# Mutating a minibinder against a cyclin-dependent kinase regulatory subunit

The target is a eukaryotic cyclin-dependent kinase regulatory subunit.

Target sequence: MSARQIYYSDKYFDEDFEYRHVMLPKDIAKMVPKNHLMSEAEWRSIGVQQSHGWIHYMKHEPEPHILLFRRKVTGQ

Starting binder sequence: SKEIQRAFRDNMISIIKEAKRRGESEEALFFGKALIAYFEDVLVESPPGDRAKKFRELMERHADEIREKFSPEIAEKVAAAQQKALEALQ

Every structure and every effect on binding described here comes from a computer prediction, and none is measured.

## 1. S1R

Q: Should I expect S1R to leave binding to the target intact, or change it?

A: Leave it intact, by prediction. Binder position 1 lies in a loop at the tip of the chain, where neither serine nor arginine keeps a lasting contact with the target. The starting binder remains the parent sequence, the one on which the next mutant is built.

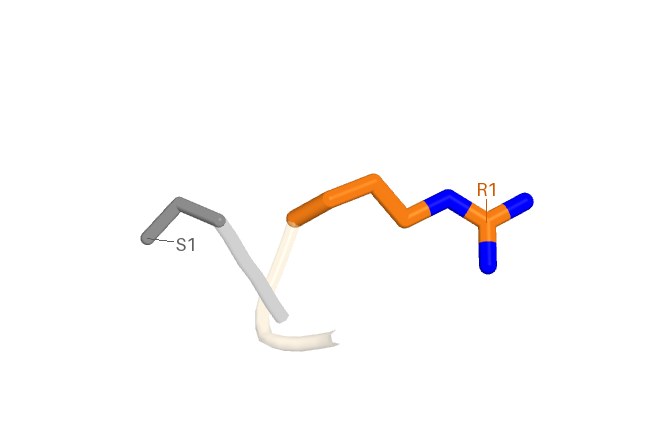
S1R is shown with the old side chain gray and the new one orange; target residues, blue in the close-ups, are too distant to appear here. These views use one predicted model apiece and draw its polar contacts as dashes; a bond that most other predictions lack is treated as absent in the text.

## 2. A37T

Q: How does A37T affect the binder's affinity for the target?

A: Predicted affinity decreases. Ala37, in binder helix 2, rests against the target's strand residues His21 and Ile66. The mutant cannot be placed reliably on the target, so its contacts are unknown, but the branched threonine is plausibly too bulky for a spot that fits a methyl group. Alanine stays.

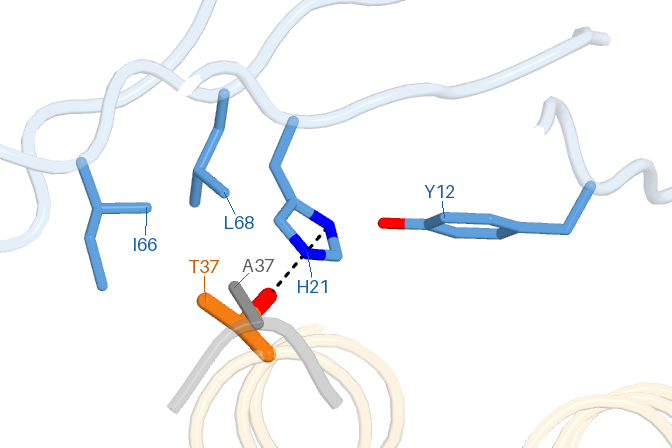
A37T is shown with target Tyr12, His21, Ile66 and Leu68.

## 3. F30W

Q: Is the F30W mutant a better binder than the parent sequence?

A: No, they are predicted to be on par. In binder helix 2, either ring lies against target Tyr57 and Met58, so the larger one reaches no new partner. Elsewhere, some contacts form and others lapse. The mutation is not kept.

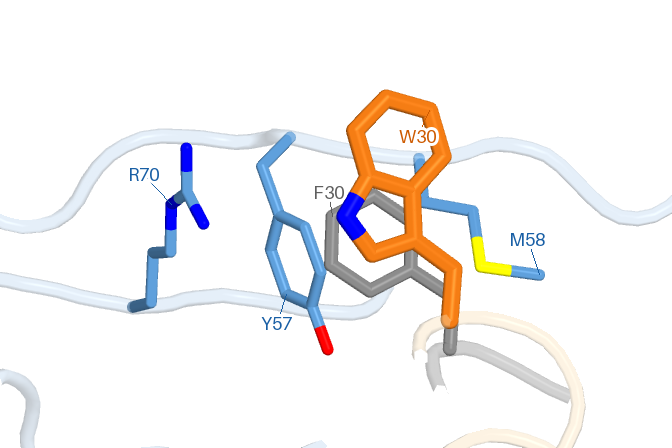
F30W is shown with target Tyr57, Met58 and Arg70.

## 4. K17F+R61V+E65L

Q: Will K17F+R61V+E65L preserve binding, or change it?

A: Change it, much for the worse, according to the prediction. In the parent sequence, Lys17 of helix 1 only grazes target Phe13, while in helix 3 Arg61 forms a salt bridge with target Glu63 and Glu65 hydrogen-bonds to target His60. Hydrophobic replacements can make neither polar link. The mutant has no dependable modelled placement, and no single mutation can be blamed. All three are dropped.

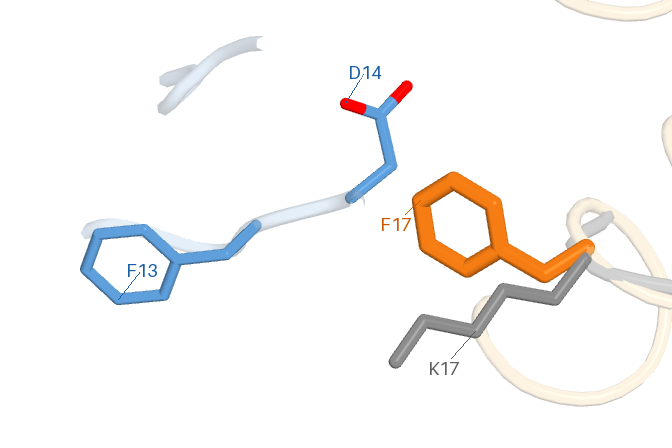
K17F is shown with target Phe13 and Asp14, with the mutant laid onto the pose of the parent sequence.

## 5. R61V

Q: What does R61V alone do to affinity?

A: It has no discernible effect on computed affinity. Valine gives up the salt bridge from binder Arg61 to target Glu63, so that pairing appears dispensable. The previous mutant's decline therefore points to K17F, E65L or the combination. The parent sequence is unchanged.

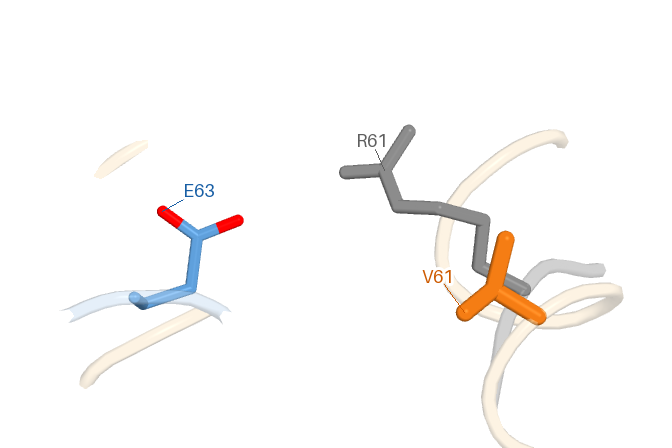
R61V is shown with target Glu63.

## 6. F30D

Q: Does the F30D mutant bind better than the parent sequence?

A: Yes, it is predicted to be the better binder. Aspartate still lies against target Tyr57 and Met58, so an aromatic ring is not required here. Binder Lys33 gains a hydrogen bond to target Tyr19, and binder Ala34 meets target Met58. Binder Arg9 moves against target Tyr12, although helix 1 loses some polar links.

The smaller side chain may let helix 2 settle closer, and its charge may suit the nearby target Arg70, though no salt bridge joins them in this mutant. F30D enters the parent sequence.

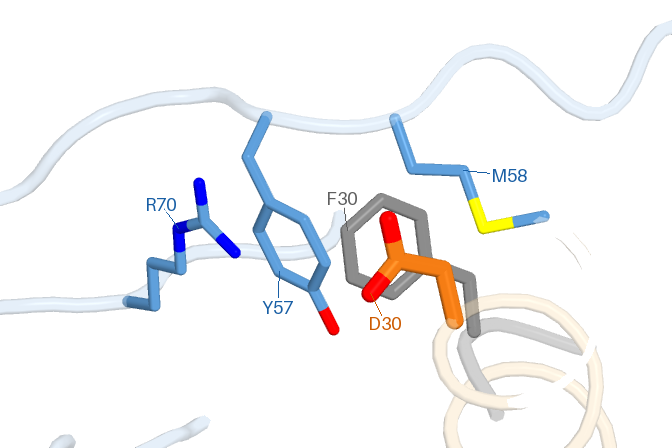
F30D is shown with target Tyr57, Met58 and Arg70.

## 7. K20R+E26R+D41S

Q: Should I expect K20R+E26R+D41S to leave binding as it is, or alter it?

A: Alter it for the better, as modelled. In binder helix 1, Lys20 pairs with target Asp16, whereas Arg20 reaches both Glu15 and Asp16. In helix 2, Ser41 only brushes target Met23 and Ile66 and loses aspartate's hydrogen bond to target His65, but it removes a negative charge close to target Glu63. Binder Glu45 now bonds to that histidine, and binder Lys33 pairs with target Asp14.

E26R, also in helix 2, trades a salt bridge with target Arg70 for a like charge beside it. Better charge matching at binder positions 20 and 41 may explain the gain, but neither mutation is tested alone. All three are carried forward.

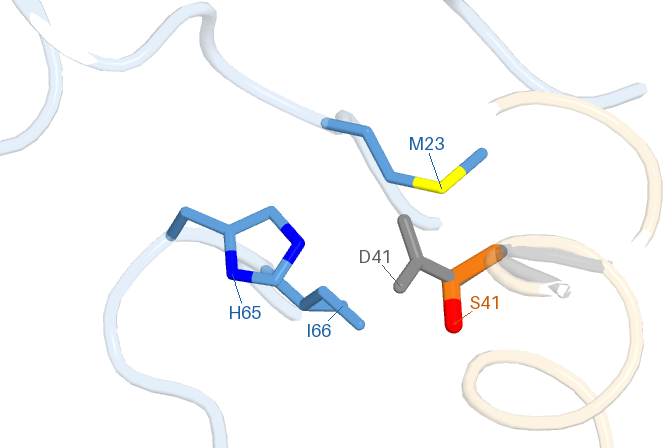
D41S is shown with target Met23, His65 and Ile66.

## 8. D30V+E45N+E65Q

Q: What is the effect of D30V+E45N+E65Q on affinity?

A: Predicted affinity decreases sharply. In binder helix 2, Val30 touches target Tyr57 and Met58 but lacks aspartate's charge, and the shorter Asn45 loses the hydrogen bond to target His65. In helix 3, Gln65 loses the one to target His60. These histidines may prefer acidic partners, but the cost cannot be divided among the three mutations. None is kept.

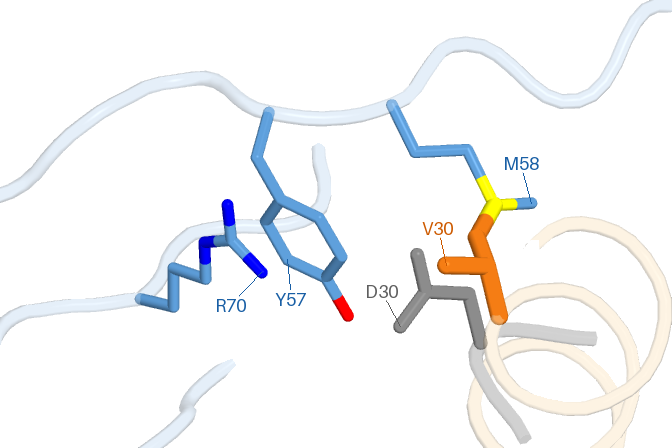
D30V is shown with target Tyr57, Met58 and Arg70.

## 9. E40D

Q: Is the E40D version a better binder than the parent sequence?

A: No, the prediction puts them level. Although shorter, aspartate in binder helix 2 keeps glutamate's hydrogen bonds to target Tyr7 and His21 and its contact with target Met23. The carboxylate seems to work at either length. Glutamate stays.

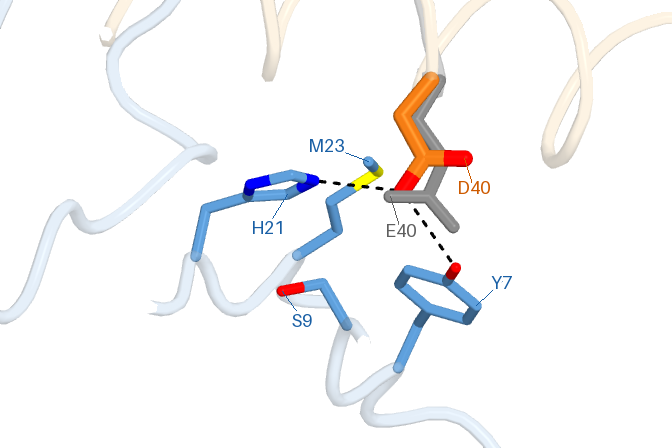
E40D is shown with target Tyr7, Ser9, His21 and Met23.

## 10. K33N

Q: Does K33N leave binding intact, or change it?

A: Binding is expected to stay intact. Lys33, in binder helix 2, lies along target Tyr12 and Tyr19, hydrogen-bonds to the latter and pairs with target Asp14. Asparagine still touches both rings but loses the polar links. A new salt bridge from binder Asp30 to target Arg70 may compensate. The parent sequence keeps lysine.

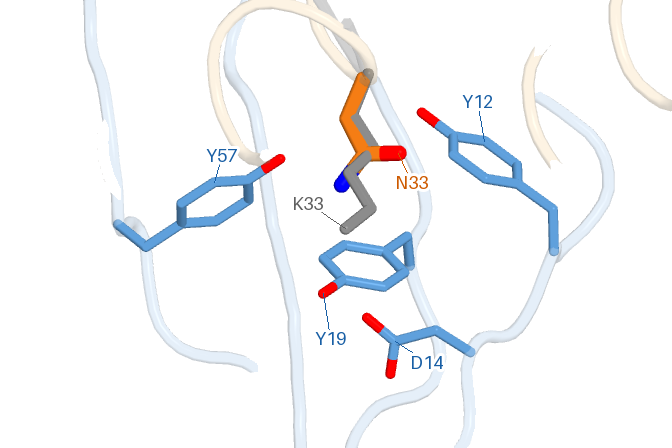
K33N is shown with target Tyr12, Asp14, Tyr19 and Tyr57.

## 11. K33R

Q: How does affinity respond to K33R?

A: Predicted affinity increases greatly. Like lysine, binder Arg33 rests against target Tyr12 and Tyr19, hydrogen-bonds to Tyr19 and pairs with target Asp14, so the contacts alone do not explain the gain. Arginine's flat guanidinium group may fit the rings and the carboxylate better. Binder Arg20 loses its link to target Glu15. K33R joins the parent sequence.

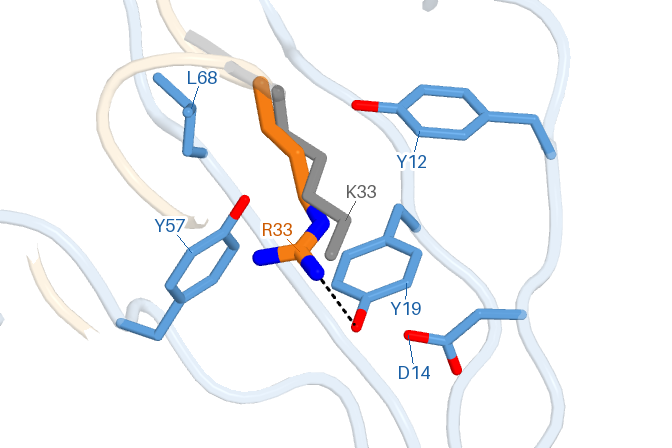
K33R is shown with target Tyr12, Asp14, Tyr19, Tyr57 and Leu68.

## 12. R61K

Q: Does R61K make a better binder than the parent sequence?

A: No, their computed binding is comparable. Lysine in binder helix 3 retains the salt bridge to target Glu63 and adds a hydrogen bond to the backbone of target Pro62. As with R61V, this position seems to matter little. The mutation is set aside.

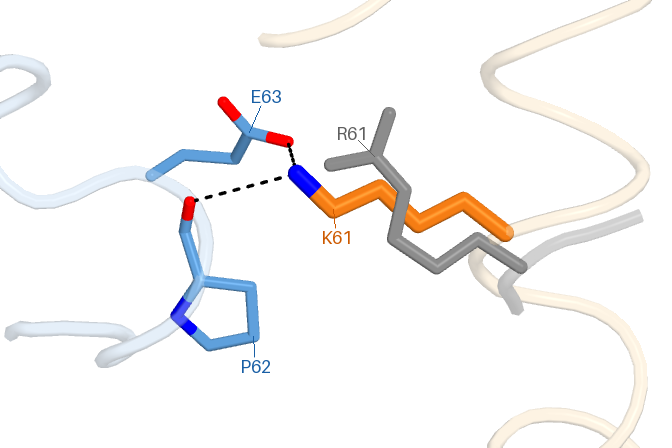
R61K is shown with target Pro62 and Glu63.

## 13. I36T

Q: Should I expect binding to stay the same with I36T, or to change?

A: Expect a large change for the worse. Ile36, in binder helix 2, presses against target Tyr12, and the smaller, more polar threonine does not hold that contact. Binder Glu40 also stops leaning on target Tyr7. Hydrophobic cover for target Tyr12 appears important, and isoleucine stays.

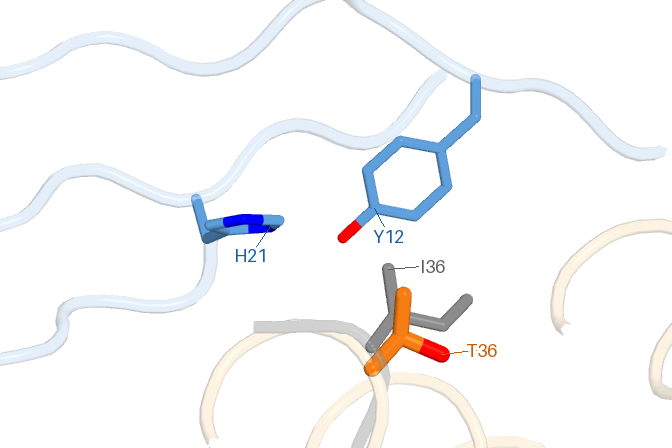
I36T is shown with target Tyr12 and His21.

## 14. D30K+F31L+S41A

Q: How does D30K+F31L+S41A affect affinity?

A: Modelled affinity decreases. All three sit in binder helix 2. Lys30 keeps the contacts with target Tyr57 and Met58, Leu31 only skims the target as phenylalanine does, and Ala41 touches target Met23 more lightly than serine. Binder Arg33 now lies close to target Arg70. Crowded positive charge is a plausible cause, although D30K is not tested alone. The parent sequence stands.

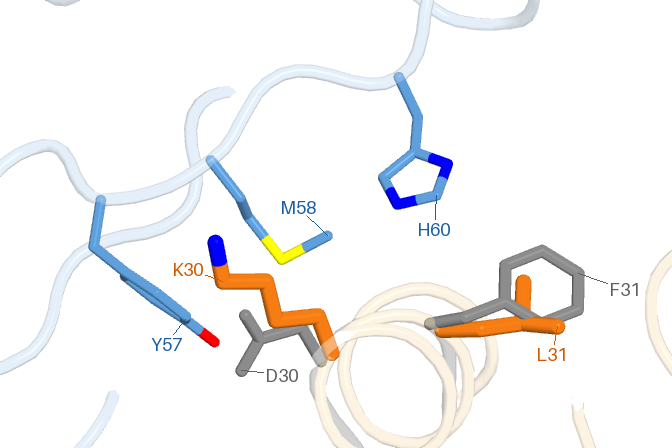
D30K and F31L are shown with target Tyr57, Met58 and His60.

## 15. R20M

Q: Is the R20M mutant a better binder than the parent sequence?

A: No, it is predicted to be a poorer one. Arg20, in binder helix 1, forms salt bridges with target Asp14 and Asp16, whereas methionine scarcely reaches Asp14. This acidic loop seems to need a positive charge, which a long neutral side chain cannot supply. Arginine stays.

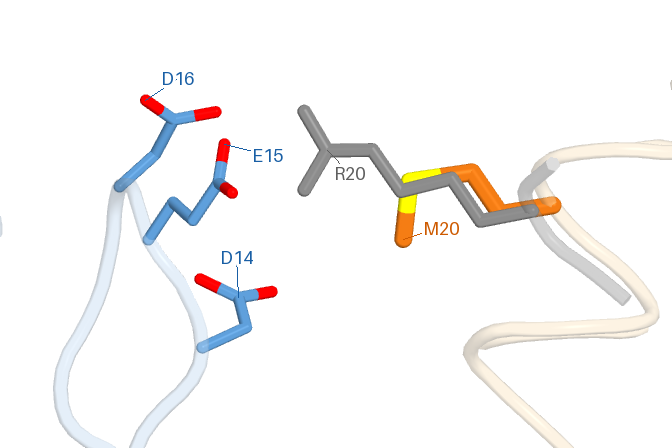
R20M is shown with target Asp14, Glu15 and Asp16.

## 16. R33F

Q: Will R33F leave binding intact, or shift it?

A: Shift it for the worse, by prediction. Binder Phe33 lies against target Tyr12, Asp14 and Tyr19 but can form neither arginine's salt bridge nor its hydrogen bond. Binder Arg20 also loses target Asp14, while binder Asp30 gains a pairing with target Arg70. A flat group alone apparently cannot replace arginine, which is retained.

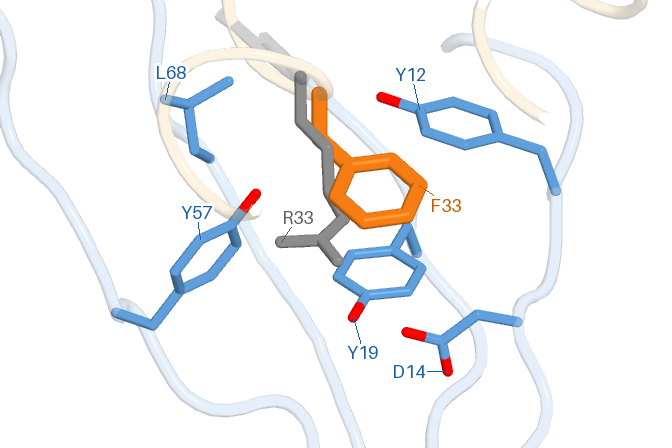
R33F is shown with target Tyr12, Asp14, Tyr19, Tyr57 and Leu68.

## 17. R26E

Q: What does R26E do to affinity?

A: No discernible effect is predicted. The mutation restores the starting residue in binder helix 2, and in this background neither side chain holds on to the target. Binder Ala34 gains a contact with target Leu68. The result suggests that E26R contributes little to mutant 7. The parent sequence is unchanged.

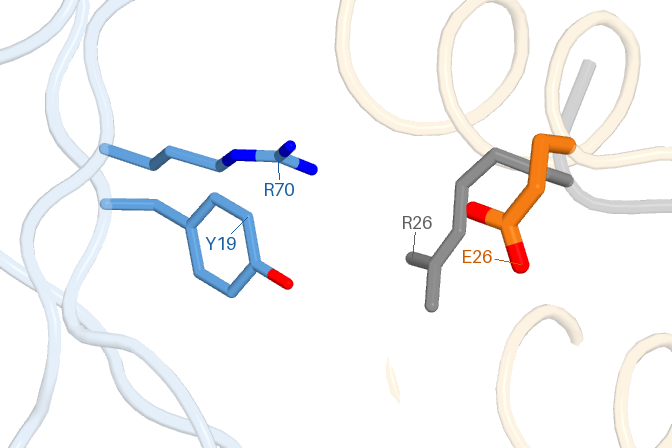
R26E is shown with target Tyr19 and Arg70.

## What the target wants from a binder

The best design overall carries K20R+E26R+F30D+K33R+D41S. It is predicted to bind far better than the starting binder, and its interface is modelled with confidence.

Final sequence: SKEIQRAFRDNMISIIKEARRRGESREALDFGRALIAYFESVLVESPPGDRAKKFRELMERHADEIREKFSPEIAEKVAAAQQKALEALQ

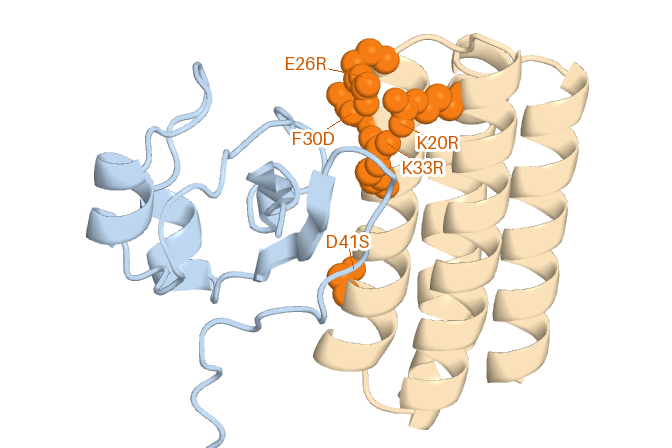
The whole final complex is shown with the target pale blue, the binder pale orange and the side chains that differ from the start as orange spheres.

The predictions favor an interface carried by binder helix 2. The clearest preferences are for arginine at 33, which engages target Tyr12, Tyr19 and Asp14 together; hydrophobic isoleucine at 36, against target Tyr12; and small alanine at 37, against target His21. Helix 1 adds a positive charge at 20, facing target Asp14 and Asp16.

At binder position 30, aspartate is favored over an aromatic ring, and at 40 either acid serves target Tyr7 and His21. Support for binder Ser41, Glu45 and Glu65 is less direct, because they change only alongside other mutations. Binder Tyr38 contacts target His60, Glu63 and Ile66 but is never varied. Binder positions 1, 26 and 61 tolerate the single replacements tried.

The predictions argue against threonine at binder position 36 or 37 and against a neutral replacement for arginine at 20 or 33. More tentatively, they disfavor a positive charge at 30 and the joint removal of the acids at 30, 45 and 65.